User: The target is a CheY-like chemotaxis protein from Hyphomicrobiales.

Target sequence: MTGGQGRTPPSSVVLIVEDDALLRMLAADVVEDAGHVAVQARDADEALAILRTRRDIAMVFTDINMPGSMNGLELAYAVRAGWPPIKIVVASGRIRLSPAEMPPECDFLGKPYLMSDLTAQLQSLAGRNPICA

Starting minibinder: GETEEETLERLRAELLRDMKAFLREREREIRAAGPAGSPEELRLRLERSRILTQEKFGPIFDEIERRREALRQ

Co-folded model of the target and the binder:
């Protein structure tokens, strides 16, 4: 039971990278229901532009199968290399990638996934991810 | 009064609310059926849920988006 007027610290910012507009809208809503801020990108190019202009992204949630110049796996590698503290969750409907093909320290979510599966990933942000440990 | 843009935003919010309720109901049904006998059985249950969701809500979403694109012209 939470106290009366206490405010939590500022919400974490979650970058959602998904080309399907319906799924992107649903994922953003799940993020916001969990008390975080959702930022949406339709492809990897938009995601990288956002990452270069924002310093507050705590998590990137990306679908692997995206059209465009870069797929979600390539994006995950770029994020791991350029922004090491960011939590990366990769959603894939095809289980043909070996663990060696994925970036290090990347969480995986099989598609199709339940809304509760995404919520569980967001709970690690609520427990917080200090810049250092 | 309410603009077309405001109307469409409200309709998108209602669609999202209904879709979430539908998905939660599907999730309860999957859990109530008991543990899946295999990972492939679980995937089939989840895939069916996704297909039903797209069939029920996809056309409504597409119509709302089409009307929104018309406003951006």

Advisor: All structures and outcomes here are predictions, untested by experiment.

User: How would L to S at position 46 of the binder change the interaction with the target?

Advisor: It would strengthen it greatly, by prediction. L46, on helix 2, lies against the target's P112 and L114, whereas serine only grazes P112. The binder shifts: its I30 meets L114, and its R45 rests on P112 and hydrogen-bonds to that residue's backbone. The smaller side chain probably lets the binder settle against this loop. This mutant becomes the current lead.

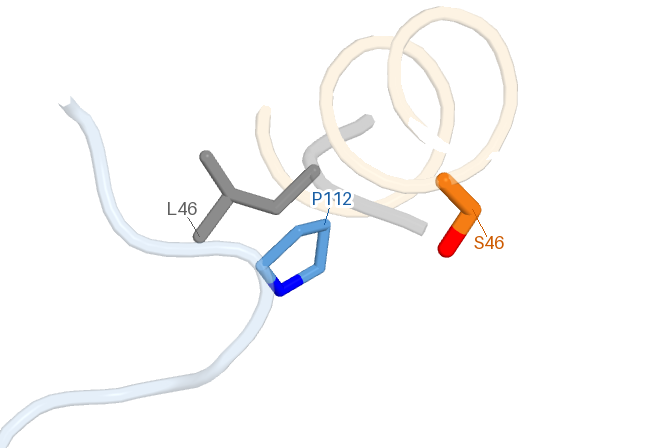
L to S at position 46 near target P112, with the old binder overlaid on the new pose, the old side chain gray, the new orange and target residues blue. Throughout, dashed lines are the polar contacts of just the one model drawn; the text goes by what most predictions agree on, which may be fewer bonds.

User: Does K to R at position 20 raise, lower or preserve binding?

Advisor: It lowers predicted binding sharply. On helix 1, K20 forms salt bridges with the target's D29 and D33 and also presses against D29. Arginine keeps the bridges but loses the packing, suggesting that fit matters alongside charge.

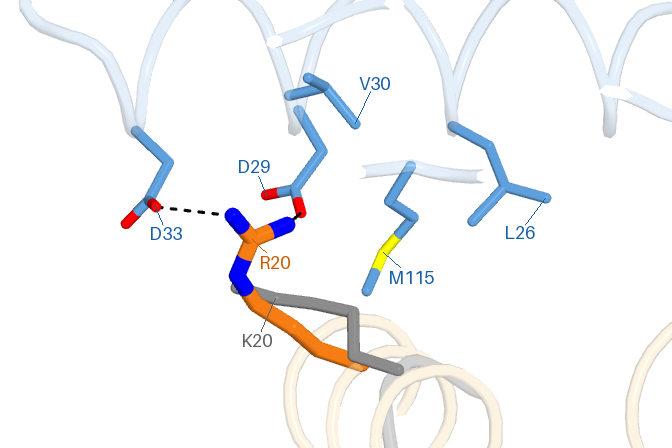
K to R at position 20, with target D29, D33 and M115.

User: What happens to binding with F to Y at position 61?

Advisor: Predicted binding deteriorates badly. Either ring, on helix 2, sits against the target's helical A21, L22 and M25, so the contacts don't explain the loss. Tyrosine's hydroxyl may be costly to bury on this nonpolar patch.

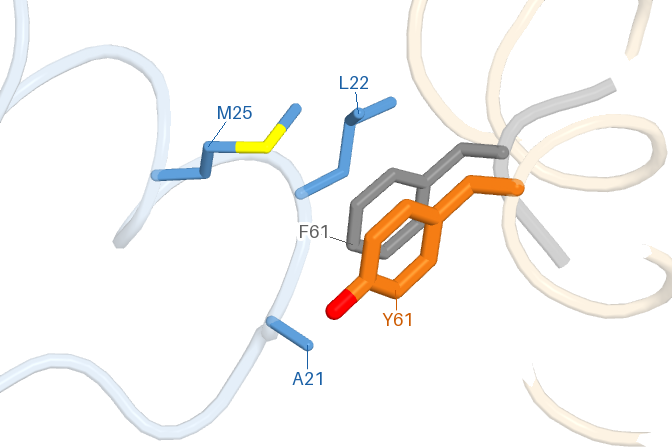
F to Y at position 61, with target A21, L22 and M25.

User: Does the mutant with L to Q at position 42 outperform the current lead?

Advisor: No, they are predicted to perform alike. Neither side chain at this helix 2 position makes lasting contact with the target, which may be why polarity matters little. The lead keeps L42.

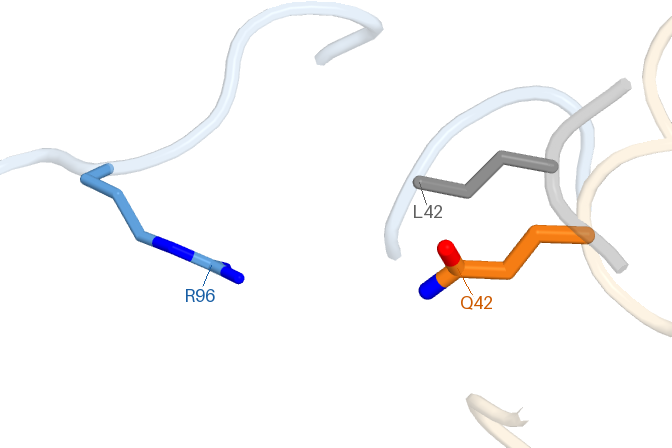
L to Q at position 42, with target R96.

User: How would L to V at position 23 change the interaction?

Advisor: It would be expected to weaken it. The binder's L23, on helix 1, reaches both L26 and M115 of the target, while the shorter valine reaches only M115, probably underfilling this hydrophobic site. Elsewhere, binder L52 gains target L22, but binder R48 loses its packing against target L114.

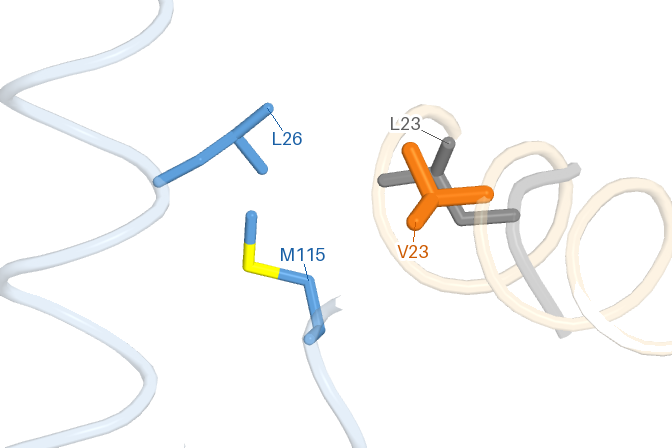
L to V at position 23, with target L26 and M115.

User: Does G to R at position 58 raise, lower or preserve binding?

Advisor: It preserves predicted binding. G58, on helix 2, just brushes the target's L22. Arginine leans on L22 and forms a salt bridge with target D20, but the cost of immobilizing a long, charged side chain may cancel those gains. The lead keeps G58.

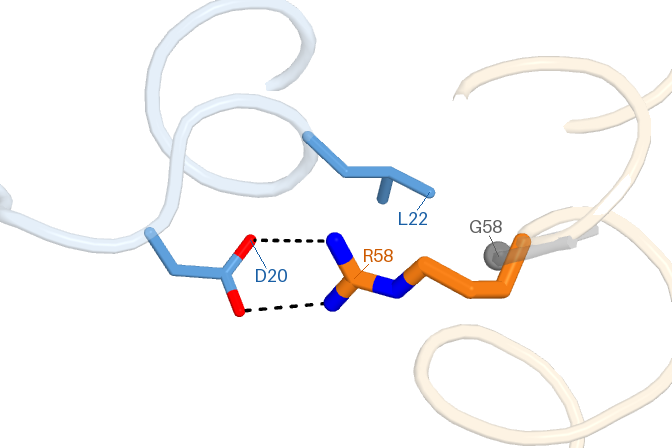
G to R at position 58, with target D20 and L22.

User: What happens when the binder carries R to G at position 24?

Advisor: Computed binding deteriorates steeply. Neither residue holds a contact with the target, although binder T53 loses target L23. Glycine's flexibility may destabilize helix 1, where this position sits.

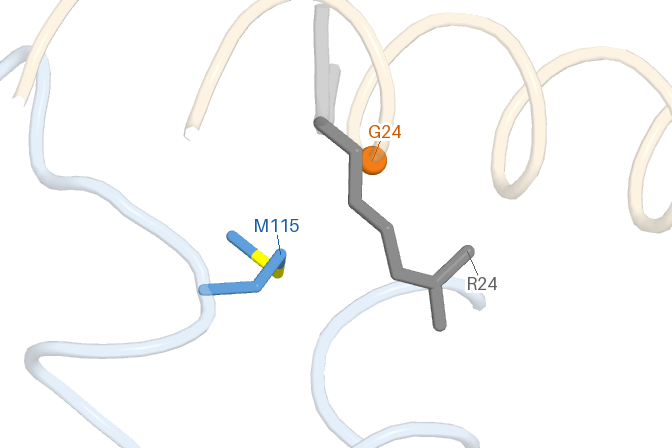
R to G at position 24, with target M115.

User: Does S to Y at position 46 outperform the current lead?

Advisor: No, it is predicted to underperform by a wide margin. Serine skims the target's P112, while the tyrosine mutant cannot be placed reliably, so its contacts are unknown. A bulky ring plausibly crowds the target loop.

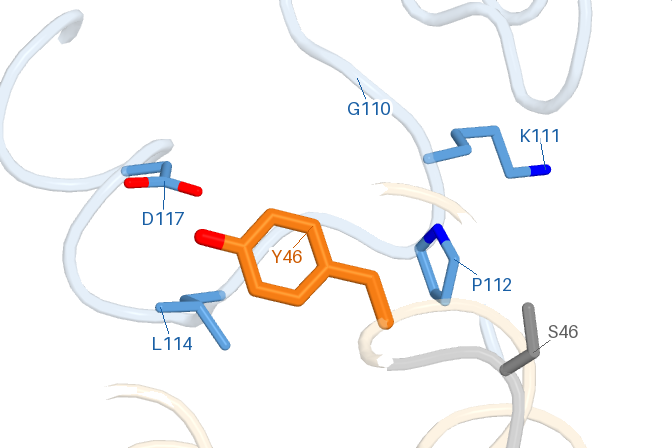
S to Y at position 46, overlaid on the earlier pose, with target K111, P112 and L114.

User: How would R to I at position 24 change the interaction?

Advisor: It would weaken it greatly, by prediction. Isoleucine adds only a faint touch on the target's M115, which doesn't explain the loss. Like glycine, it removes a charge and favors helices less than arginine does, so R24 may support the binder's own structure.

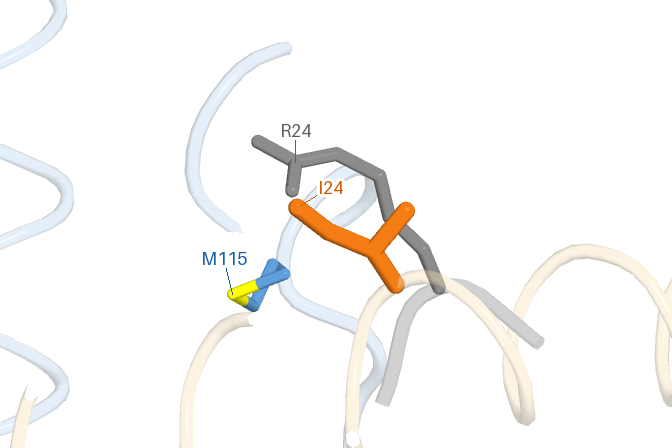
R to I at position 24, with target M115.

User: Does E to H at position 27 raise, lower or preserve binding?

Advisor: It lowers predicted binding severely. E27, on helix 1, lies along the target's L114 and hydrogen-bonds to its S116. With histidine, no dependable binding arrangement emerges. The ring probably cannot reproduce glutamate's reach and hydrogen-bond geometry.

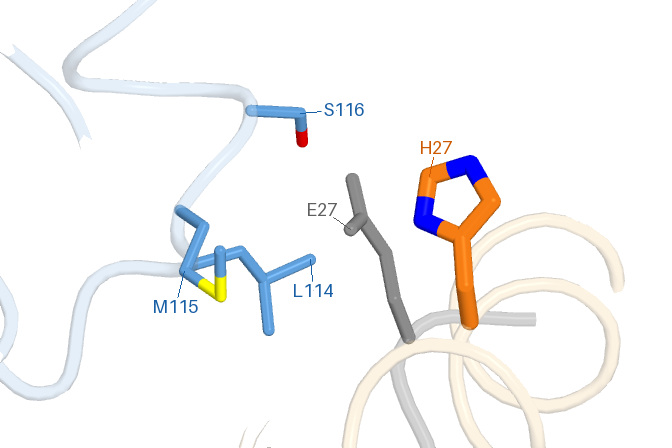
E to H at position 27, with target L114, M115 and S116.

User: What happens with S to Q at position 49?

Advisor: Predicted binding improves. Both side chains, on helix 2, rest against the target's P112, so the contacts reveal no clear cause. Glutamine may cover the surface more fully or stabilize the helix. The replacement joins S46 in the current lead.

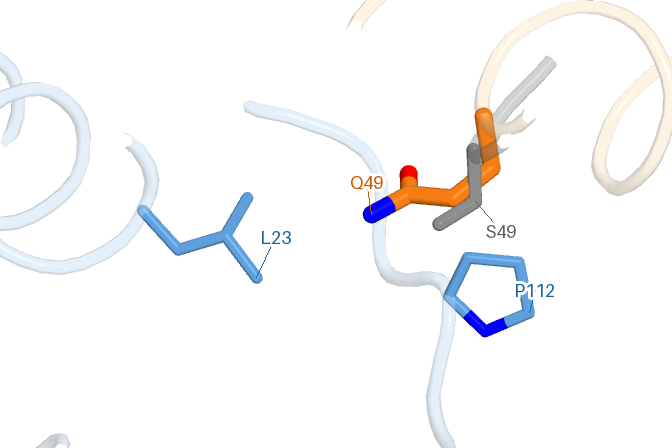
S to Q at position 49, with target L23 and P112.

User: With Q49 in place, does F to Y at position 61 outperform the current lead?

Advisor: No, its predicted binding is again far weaker. Tyrosine still meets the target's A21, L22 and M25, as phenylalanine does. The repeat suggests that the hydroxyl is unwelcome with either residue at position 49.

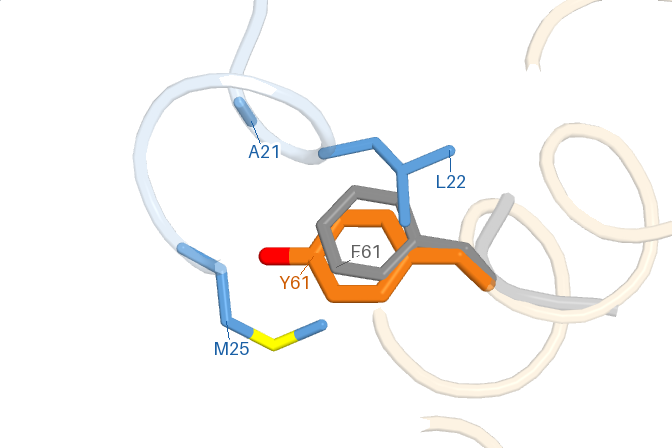
F to Y at position 61, beside target A21, L22 and M25.

User: How would E to D at position 55 change the interaction?

Advisor: It likely wouldn't change it, according to the prediction. Neither acidic side chain on helix 2 engages the target steadily. Binder L52 picks up target L22 without evident benefit, and the lead keeps E55.

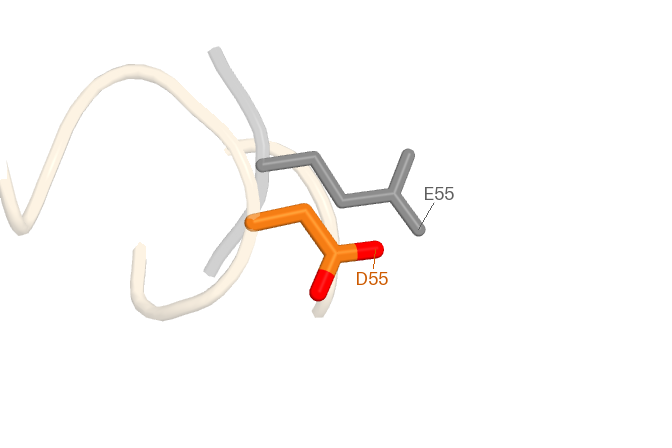
E to D at position 55, with no target residue near enough to draw.

User: Does R to K at position 31 raise, lower or preserve binding?

Advisor: It preserves computed binding. From helix 1, both hydrogen-bond to the target's S116, and lysine also lies against target L114. Either long, positive side chain seems to serve. The lead keeps R31.

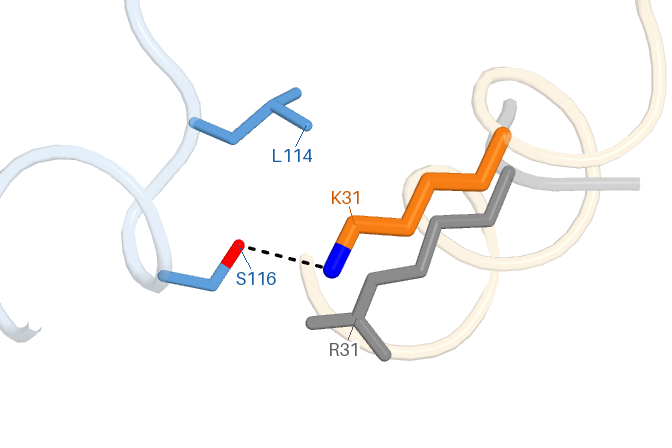
R to K at position 31, with target L114 and S116.

User: What happens with S to Y at position 46, now alongside Q49?

Advisor: Predicted binding deteriorates sharply. Where serine hardly reaches the target's P112, tyrosine presses on both P112 and L114. But the binder shifts, its I30 and R45 lose L114, and R45 loses its hydrogen bond to the P112 backbone. As with leucine, bulk here appears to buy local contact at its neighbors' expense.

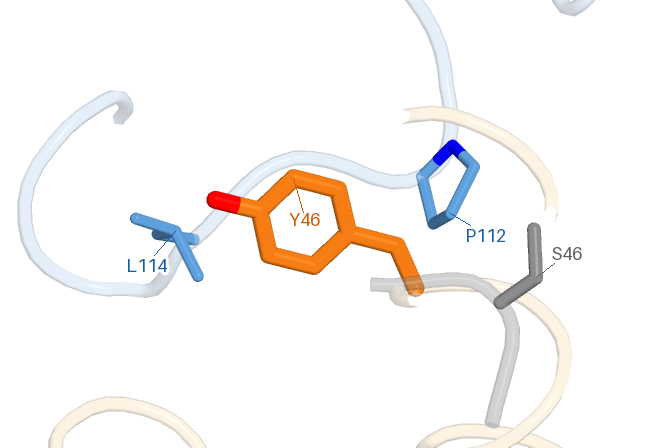
S to Y at position 46, with target P112 and L114.

User: Does L to Y at position 16 outperform the current lead?

Advisor: No, it is predicted to fall far short. In the lead, L16 on helix 1 rests against the target's D29. Tyrosine keeps that contact, hydrogen-bonds to D29 and reaches target M25, while binder L52 gains target L22 and L26. However, binder K20 and R48 lose their packing against target D29 and L114, respectively. The ring may disturb the surrounding fit.

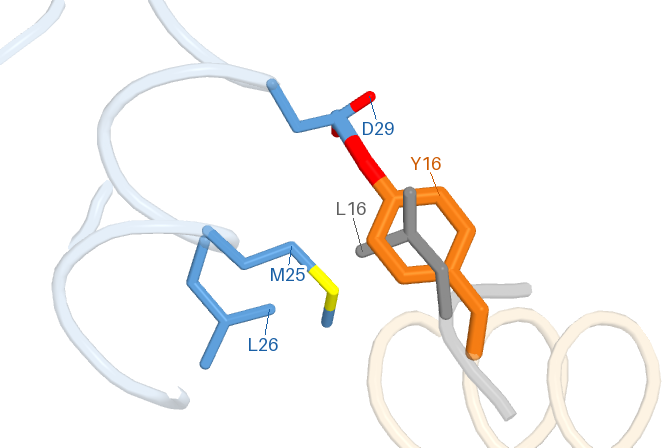
L to Y at position 16, with target M25, L26 and D29.

User: How would R to M at position 48 change the interaction?

Advisor: It would be expected to strengthen it. R48, on helix 2, hydrogen-bonds to the backbone of the target's Y113 and lies against L114. Methionine gives up the bond but keeps L114, whose nonpolar side chain may prefer an uncharged partner. Binder K20 and Q49 gain contacts with target M115 and L23, respectively, and binder R31 forms a salt bridge with target D117. The replacement enters the current lead.

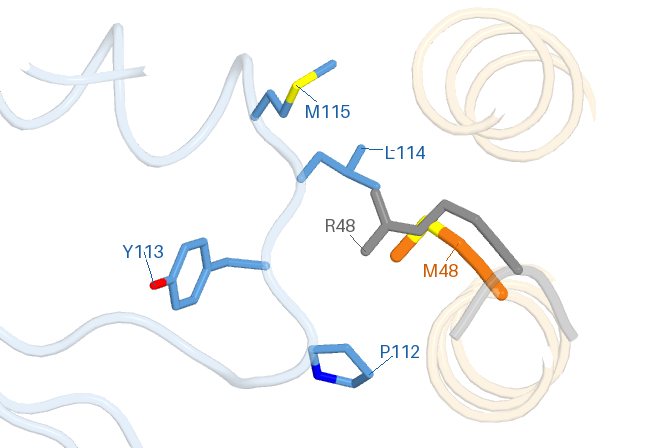
R to M at position 48, with target P112, Y113, L114 and M115.

User: Which design is best overall, and what does this target want from a binder?

Advisor: The best combines L to S at position 46, R to M at position 48 and S to Q at position 49, and is predicted to bind far better than the starting design.

Final sequence: GETEEETLERLRAELLRDMKAFLREREREIRAAGPAGSPEELRLRSEMQRILTQEKFGPIFDEIERRREALRQ

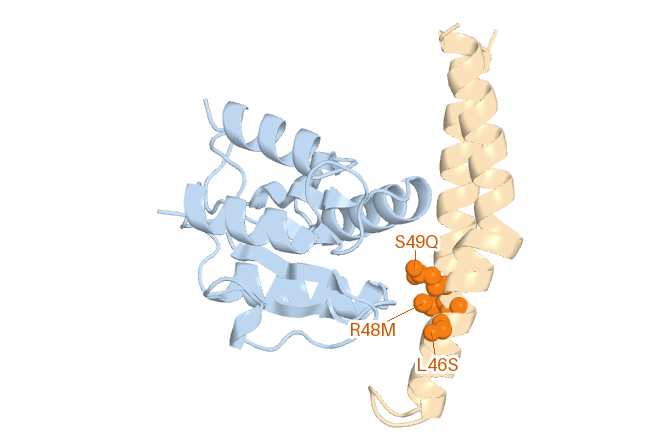
The final complex, with the target pale blue, the binder pale orange and side chains that differ from the start as orange spheres.

The predictions favor nonpolar cover for the target's helical patch of A21, L22, M25 and L26, supplied by binder L16, M19, L23, L52 and F61. Beside it, they favor lysine at position 20 against the target's acidic D29 and D33.

Along the target's P112 to D117 stretch, they favor a small residue at binder position 46, methionine at 48 and glutamine at 49. Binder I30 adds packing there, while E27, R31 and R45 supply hydrogen bonds, with the arginines also pairing with D117.

They disfavor bulk at 46, tyrosine at 16 or 61, valine at 23, arginine at 20, histidine at 27, and glycine or isoleucine at 24. The replacements tried at 31, 42, 55 and 58 make little predicted difference. Overall, they favor side chains that let their neighbors fit over those that merely add contacts of their own.